Editing a minibinder against a Nitrospirota THUMP domain protein

The target is a THUMP domain-containing protein from Nitrospirota, possibly just one domain of it.

Target sequence: METMLDSWNILATAKERDQRHLVRLLKRFGDFRWTRFLGVLIGRVEDHEAFFAQLQRHEEDEPGFLHPLAKLVPIEQTFAFTVDTFPVRLKEAVLGYAERIDSGSFYVRIERRGGAGEIHSQQLEQELDRTVCDALRARGETPSVDFKNPDLIVAVETIGEECGIGVLPRALRMRYPFVRVP

Starting minibinder: MDEVYDLLFDEDGTPTDEQLRKLRLIIELWKKDNPEMSRDAPSKIPLEEVPKYKAQVIAEENQ

Backbone model:
Amino acid sequence: METMLDSWNILATAKERDQRHLVRLLKRFGDFRWTRFLGVLIGRVEDHEAFFAQLQRHEEDEPGFLHPLAKLVPIEQTFAFTVDTFPVRLKEAVLGYAERIDSGSFYVRIERRGGAGEIHSQQLEQELDRTVCDALRARGETPSVDFKNPDLIVAVETIGEECGIGVLPRALRMRYPFVRVP
Amino acid sequence: MDEVYDLLFDEDGTPTDEQLRKLRLIIELWKKDNPEMSRDAPSKIPLEEVPKYKAQVIAEENQ
């Protein structure tokens, strides 16, 4: 379990209709496998931008190439957690992205899958947004929270007791519409 | 993992409308049991729970 999650830097979800085809499609580009959650894959690619560009080029050349794919989330780091450790560990990791926000707009999005106990994702999202803003304002920055079209989304994806974190800058989301959060 | 996907879909080809309808019913039953998890619900369903919801869908339709 721990070794599998330590090696992944992509989370992907399938559309309802072609879940089996998604894994076969993505394995052409990297090391991908099912998770224990319906329609959710994790995988590893050598370079995020090159991978997204390859997928986009295939879709442009053959419309419908990406039809099994609902979303891709690039992951920069992973960590294991318990219900008790998750808020503290996540706060530390999310604060590490403050310098990439500075005075821009952002929000934190948590997609929780499984895990023991009660993790109140929406409440934690709000607390993390505030924590990041407070830290940046203490440094003289003027960040803002924007849920519609932010400069940066901090994406948090859990798979049972493992958490992956990545960031989705506006330019990346505009260039590759399949790189997104719901 | 492949065993659960075999319960939902044929090995090859596009899922039938009936398979998709049953999948959507499975998702709705899971949501009833897990109302707090409504955001991106299909990606939150543990694979191990799918067989029981599929059986429930079939049982309810045979009434």

All structures and outcomes here are computed predictions, not measurements, and real binding may differ.

The first trial makes the binder edits D10E and I45Y, and predicted affinity falls sharply. In the starting design, Asp10 grazes the target's Arg20, while Ile45 lies against the target's Leu38 and forms a backbone hydrogen bond with it. The edited binder cannot be placed reliably, so there are no new contacts to interpret, and either edit could be responsible.

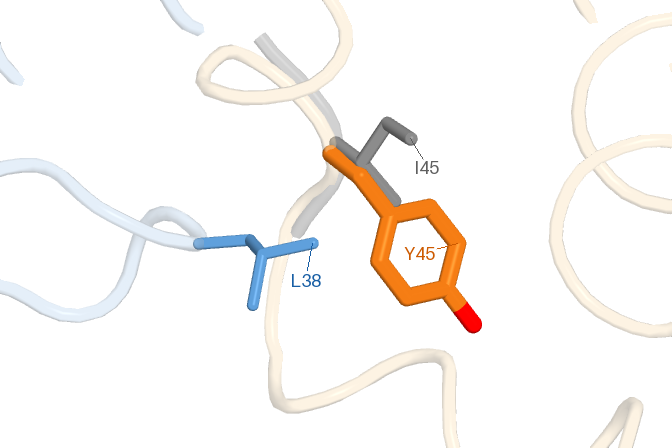
I45Y beside the target's Leu38, with the old side chain in gray, the new one in orange and target residues in blue. Dashes in these pictures mark polar contacts in a single prediction; the description keeps to bonds found in a majority of the models.

Trial 2 tries I27A alone, for a large predicted loss. Ile27, in the binder's second helix, only brushes the target's Glu16, and alanine makes no lasting contact. Salt bridges appear elsewhere, but the binder's Met1 slips off the target's Trp34 and Thr35. So small a direct contact hardly explains the result. Perhaps the larger side chain helps hold the binder in shape.

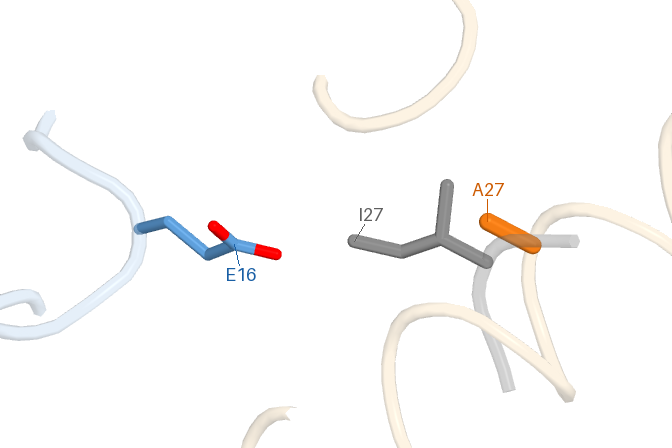
I27A and the target's Glu16.

With Y5H in trial 3, the modelled interaction gets weaker. Tyr5, in the binder's first helix, rests against the target's Gln19, Arg20, Trp34 and Leu38 and hydrogen bonds to the backbone of Gly39. Histidine manages only a light touch on Arg20. Its smaller, more polar ring probably can neither cover this patch nor reach the backbone.

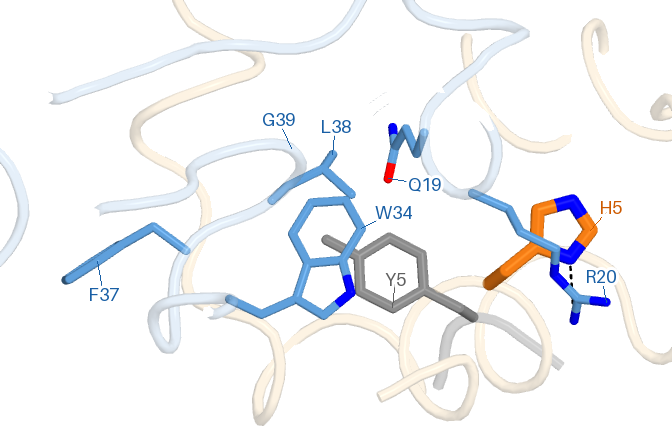
Y5H among the target's Gln19, Arg20, Trp34, Leu38 and Gly39.

Trial 4 pairs I27K with L47T, and predicted binding is reduced. Lys27 forms a salt bridge with the target's Glu16. Thr47, in the binder's third helix, keeps leucine's contacts with the target's Arg36, Phe37 and Leu38, including the backbone hydrogen bond to Arg36, and adds a further bond to that backbone. These gains do not explain the loss, though both edits give up a sizeable hydrophobic side chain, which may cost more than the polar contacts return.

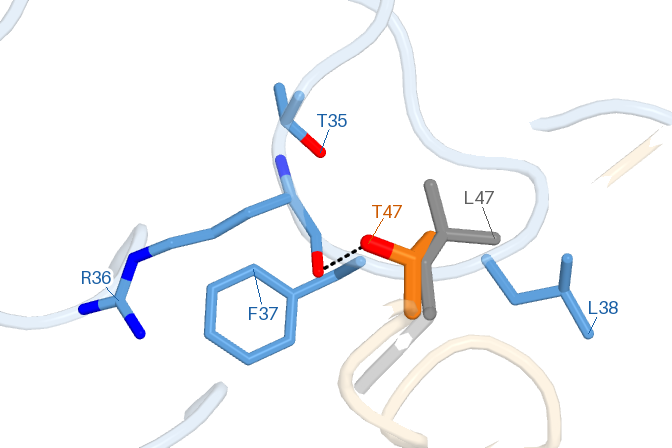
L47T beside the target's Arg36, Phe37 and Leu38.

Y5D and D6N come together in trial 5, and predicted affinity falls. Of the tyrosine's target partners, Asp5 keeps only Arg20. Asp6 had a salt bridge to that same arginine, while Asn6 finds no regular partner. The edits cannot be separated here, but the result fits the idea that position 5 needs a large ring to span its patch.

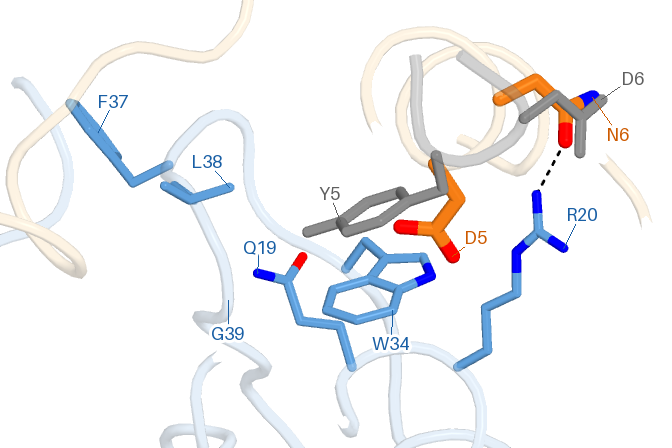
Y5D and D6N near the target's Gln19, Arg20, Trp34 and Leu38.

In trial 6, F9I and L20M weaken the modelled interaction. The binder's Phe9 lies against the target's Gln19 and Arg20, and isoleucine loses hold of both. Met20 meets the target's Glu16 and Arg17 just as leucine did. The contacts point toward position 9, where a flat ring can lie along long polar side chains, although neither edit is tested alone.

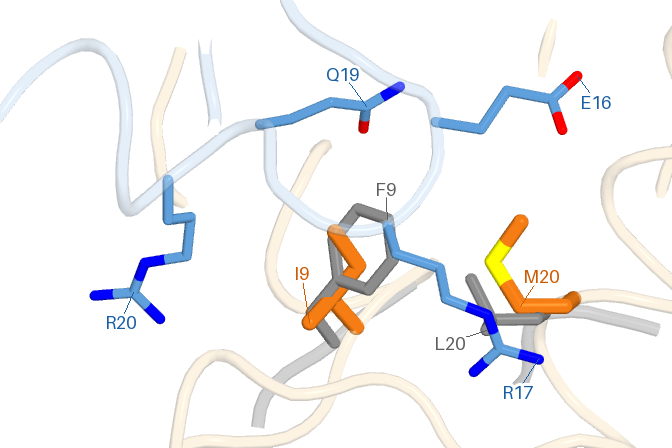
F9I and L20M with the target's Glu16, Arg17, Gln19 and Arg20.

Trial 7 combines D6N with K54Y, and predicted binding is improved. Asn6 replaces the salt bridge to the target's Arg20 with a hydrogen bond. Position 54, in the binder's third helix, stays clear of the target as either lysine or tyrosine, and the binder's Asp40 picks up a salt bridge to the target's Arg109. The source of the gain is unclear, but Arg20 apparently does not require an acid at position 6. Both edits are carried forward in the best design so far.

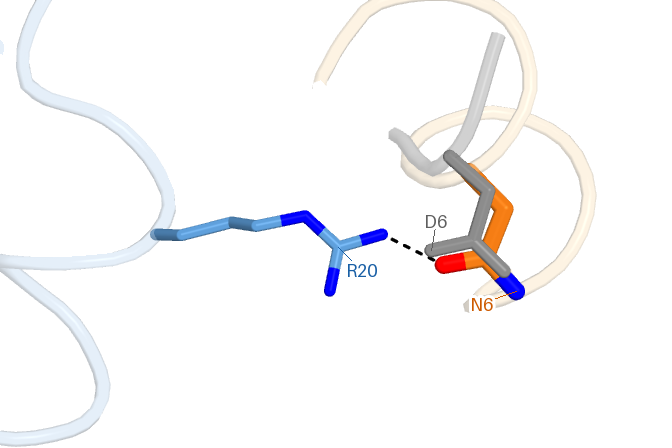
D6N and the target's Arg20.

L20T and I45F follow in trial 8, with a steep drop in predicted affinity. Thr20 hydrogen bonds to the target's Arg17, which leucine had leaned against. Phe45 retains both the side-chain contact and the backbone bond with the target's Leu38. Nearby, the binder's Leu23 shifts from the target's Glu16 to Leu38. None of this clearly accounts for the drop. Both trials with an aromatic at position 45 fare badly, hinting at limited room, but each includes a second edit.

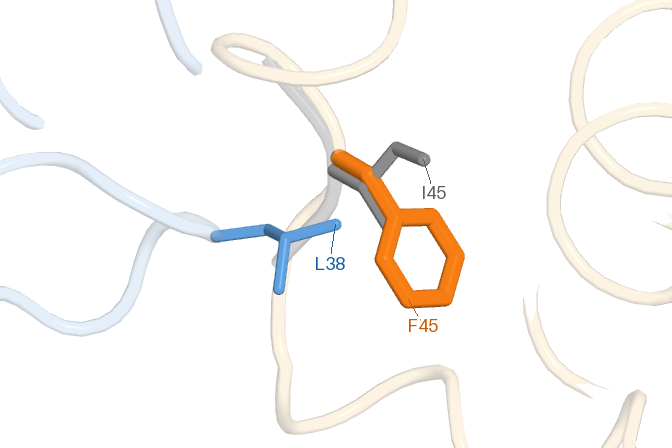
I45F against the target's Leu38.

Trial 9 introduces M37I and P42F in the binder's long loop, and the modelled interaction gets stronger. Ile37 loosens the contact methionine had with the target's Arg112. Where Pro42 merely skimmed the target's Leu38, Phe42 settles against Glu16, Gln19, Leu38 and Gly39. The ring plausibly fills space that proline left empty, though the gain belongs to the pair, and the binder's Ser38 and Arg39 also make new polar contacts. Both edits join the best design so far.

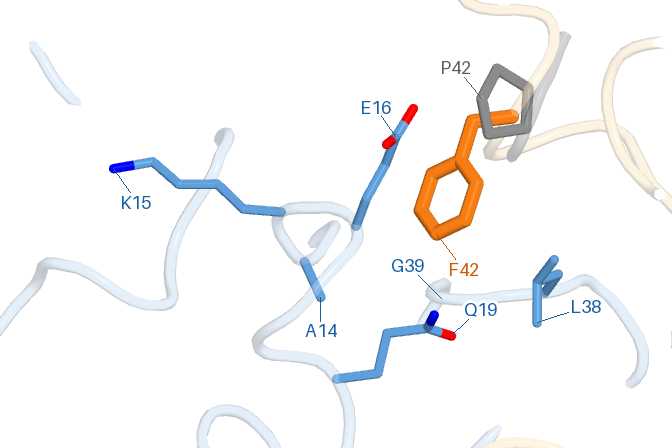
P42F among the target's Glu16, Gln19, Leu38 and Gly39.

For trial 10 the edits are M1Q and Y5I, and the result is a predicted loss. Met1 lies across the target's Trp34, Thr35 and Arg36, which glutamine only grazes. Ile5 touches the target's Arg20 but gives up Gln19, Trp34, Leu38 and the hydrogen bond to Gly39. Either change could hurt. Like histidine and aspartate, isoleucine fails to reproduce the tyrosine's contacts, which suggests that being hydrophobic is not enough there.

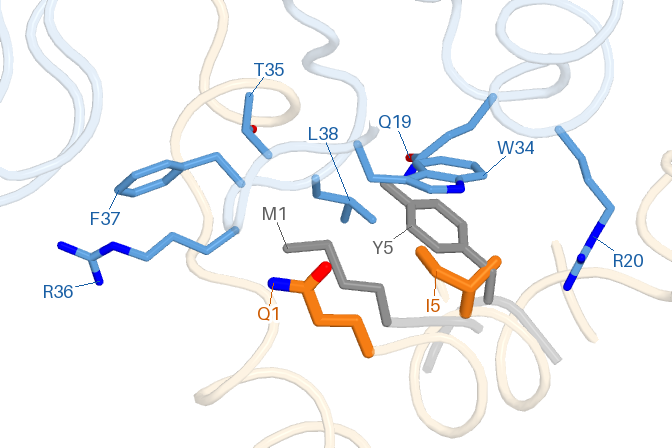
M1Q and Y5I near the target's Gln19, Arg20, Trp34, Thr35, Arg36 and Leu38.

Trial 11 tests L29A, and predicted binding is essentially unchanged. This position in the binder's second helix does not engage the target with either side chain, so shortening it leaves the interface alone. The best design so far keeps its leucine.

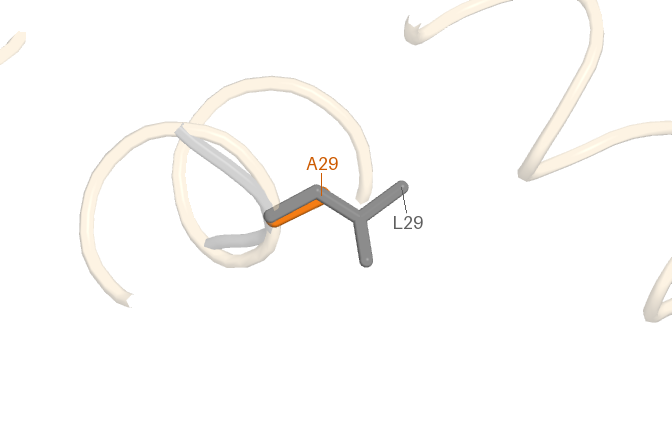
L29A, with no target residue close enough to be drawn.

D40F is the only edit in trial 12, and predicted affinity rises. The binder's Asp40 touched the target's Pro182 but also sat close to Glu111, another negative charge. Phe40 makes no persistent contact with the target, so the benefit may come from removing that repulsion or from reshaping the loop. Elsewhere, the backbone of the binder's Phe9 gains a hydrogen bond to the target's Arg20, and the binder's Arg39 trades a salt bridge with Glu111 for contact with Gln122. D40F becomes part of the best design so far.

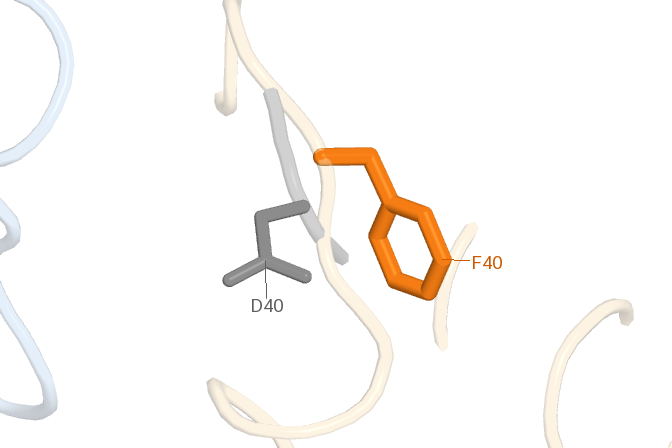
D40F, with the old binder laid onto the new pose and no target residue near enough to be drawn.

In trial 13, F42S and S43A greatly reduce predicted binding. Phe42 now sits among the target's Lys15, Glu16, Gln19 and Leu38, and serine abandons them for a faint contact with Glu111. Ala43 loses the light touches Ser43 made on the target's Phe37, Leu38, Val40 and Arg113. Removing the ring is the more visible change, though the alanine may contribute.

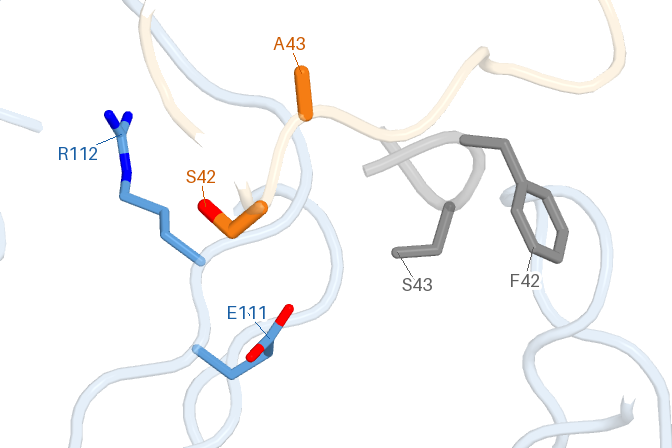
F42S and S43A near the target's Glu111 and Arg112, with the old binder laid onto the new pose.

Trial 14 makes D2K and F42E, and the modelled interaction gets much weaker. Position 2 is peripheral: aspartate skims the target's Arg20 and Trp34, and lysine only Arg20. Glu42 holds none of the ring's contacts. An acid seems poorly suited to a site bordered by the target's Leu38 and Glu16, and Lys2 may add repulsion from Arg20.

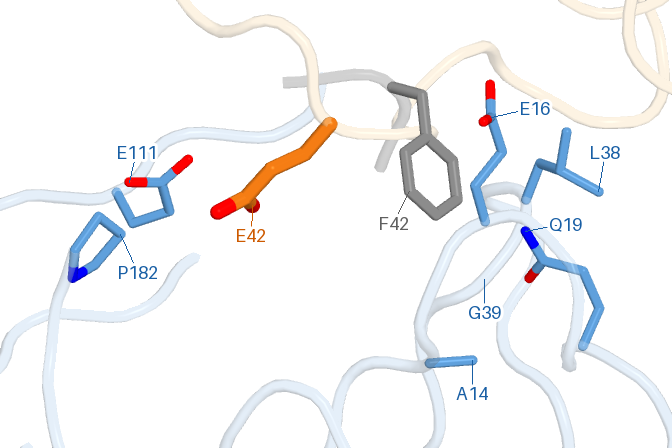
F42E with the target's Glu16, Gln19, Leu38 and Glu111.

F42Y, on its own in trial 15, leaves predicted affinity about level. Tyrosine keeps the contacts with the target's Lys15, Glu16, Gln19 and Leu38, touches Gly39 and adds a hydrogen bond to the backbone of Ala14. Together with the serine and glutamate variants, this suggests that the ring is what matters, while the hydroxyl brings no net benefit. Phe42 stays in the best design so far.

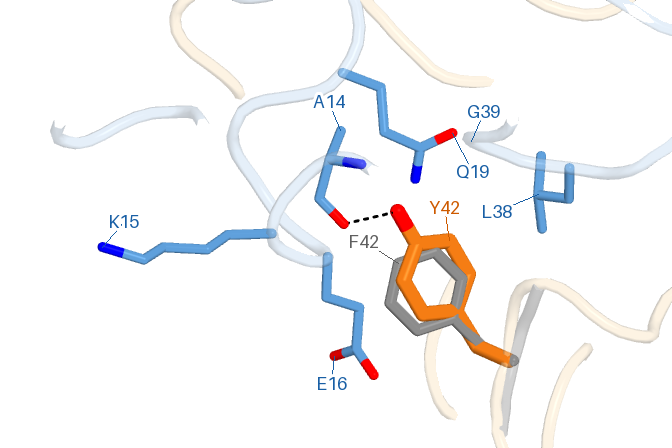
F42Y among the target's Ala14, Lys15, Glu16, Gln19, Leu38 and Gly39.

Trial 16 brings Y5F and R39F, and a large predicted loss. Phe5 still meets the target's Gln19 and Trp34, but loses Leu38 and, lacking a hydroxyl, the bond to Gly39. The binder's Arg39 had run along the target's Arg109 and Gln122, hydrogen bonded to the backbone of Ile110 and formed a salt bridge with Glu125. Phe39 keeps none of this. Both edits remove polar anchors, and their shares of the loss are unknown.

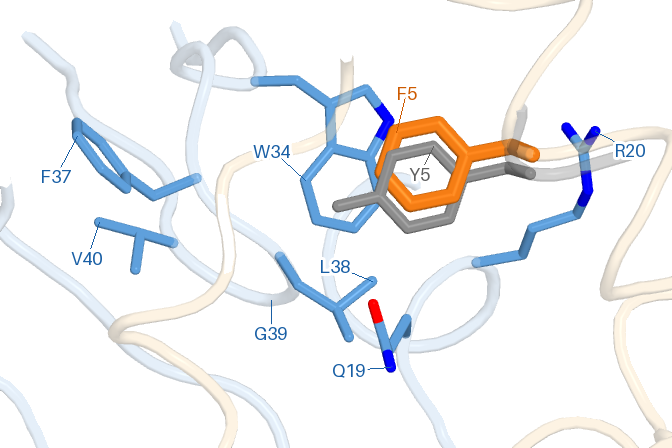
Y5F near the target's Gln19, Trp34, Leu38 and Gly39.

With S38A and S43D in trial 17, predicted affinity falls steeply. Ser38 lightly touched the target's Gln122, and Ser43 lay near the target's Phe37, Leu38, Val40 and Arg113. The new complex is too uncertain for its contacts to be read. A charged group might fit poorly among those mostly hydrophobic neighbours, but that is only a guess.

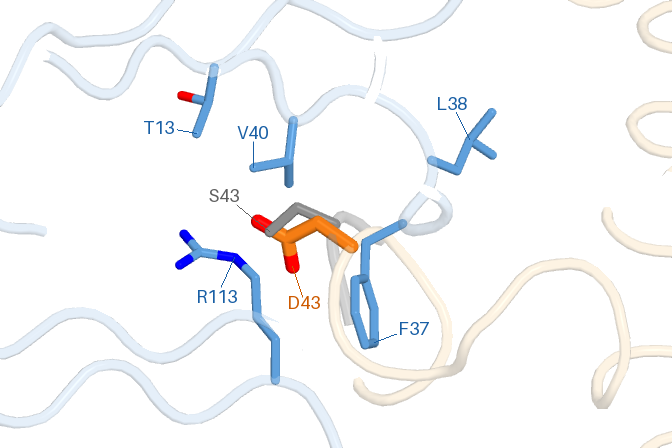
S43D near the target's Phe37, Leu38, Val40 and Arg113.

Trial 18 combines T14Q and R39I, and predicted binding is reduced. Position 14 swaps a glancing contact with the target's His21 for one with Asp18. Ile39 still touches the target's Gln122 but loses Arg109, the Ile110 hydrogen bond and the Glu125 salt bridge. As with phenylalanine, a nonpolar side chain cannot supply those bonds, which probably outweigh the cost of placing arginine beside the positive Arg109.

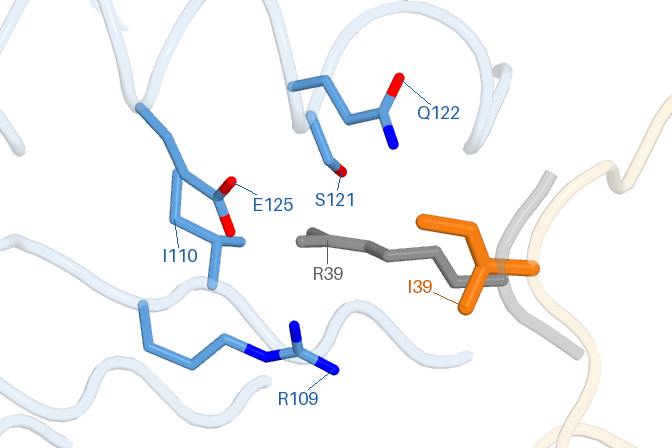
R39I with the target's Arg109, Ile110, Gln122 and Glu125.

The best design overall is the one from trial 12, carrying D6N, M37I, D40F, P42F and K54Y. Its predicted binding is greatly improved over the start, and its interface is modelled with confidence.

Final minibinder: MDEVYNLLFDEDGTPTDEQLRKLRLIIELWKKDNPEISRFAFSKIPLEEVPKYYAQVIAEENQ

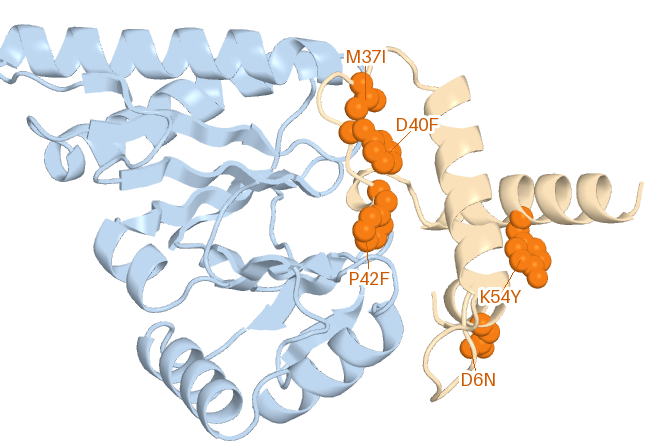
The whole final complex, with the target in pale blue, the binder in pale orange and side chains that differ from the start as orange spheres.

For this target, the predictions favor aromatic rings around its Gln19 and Leu38. Binder position 5 does best as tyrosine, which covers both residues and Trp34 while bonding to the Gly39 backbone. Position 42 takes phenylalanine or tyrosine about equally well, and Phe9 covers the target's Gln19 and Arg20. Alongside them, the binder's Ile45 and Leu47 form backbone hydrogen bonds with the target's Leu38 and Arg36, and Met1 lies over the target's Trp34 to Arg36.

On the polar side, the predictions favor arginine at binder position 39, reaching the target's Glu125 and the Ile110 backbone. The final design also has salt bridges from its Lys44 to the target's Glu111 and Glu118, and from its Arg24 to the target's Glu16, though no trial edits those positions. A neutral asparagine at position 6 is enough to engage the target's Arg20.

The things to avoid in the binder are an acid at position 40 near the target's Glu111, small or charged replacements for the rings at 5 and 42, a nonpolar residue at 39, and trimming Ile27 despite its slight contact. Aromatics at 45 and replacements for Ser43 also look risky, though they are only seen alongside other edits. An added hydrogen bond or salt bridge does not by itself promise a predicted gain.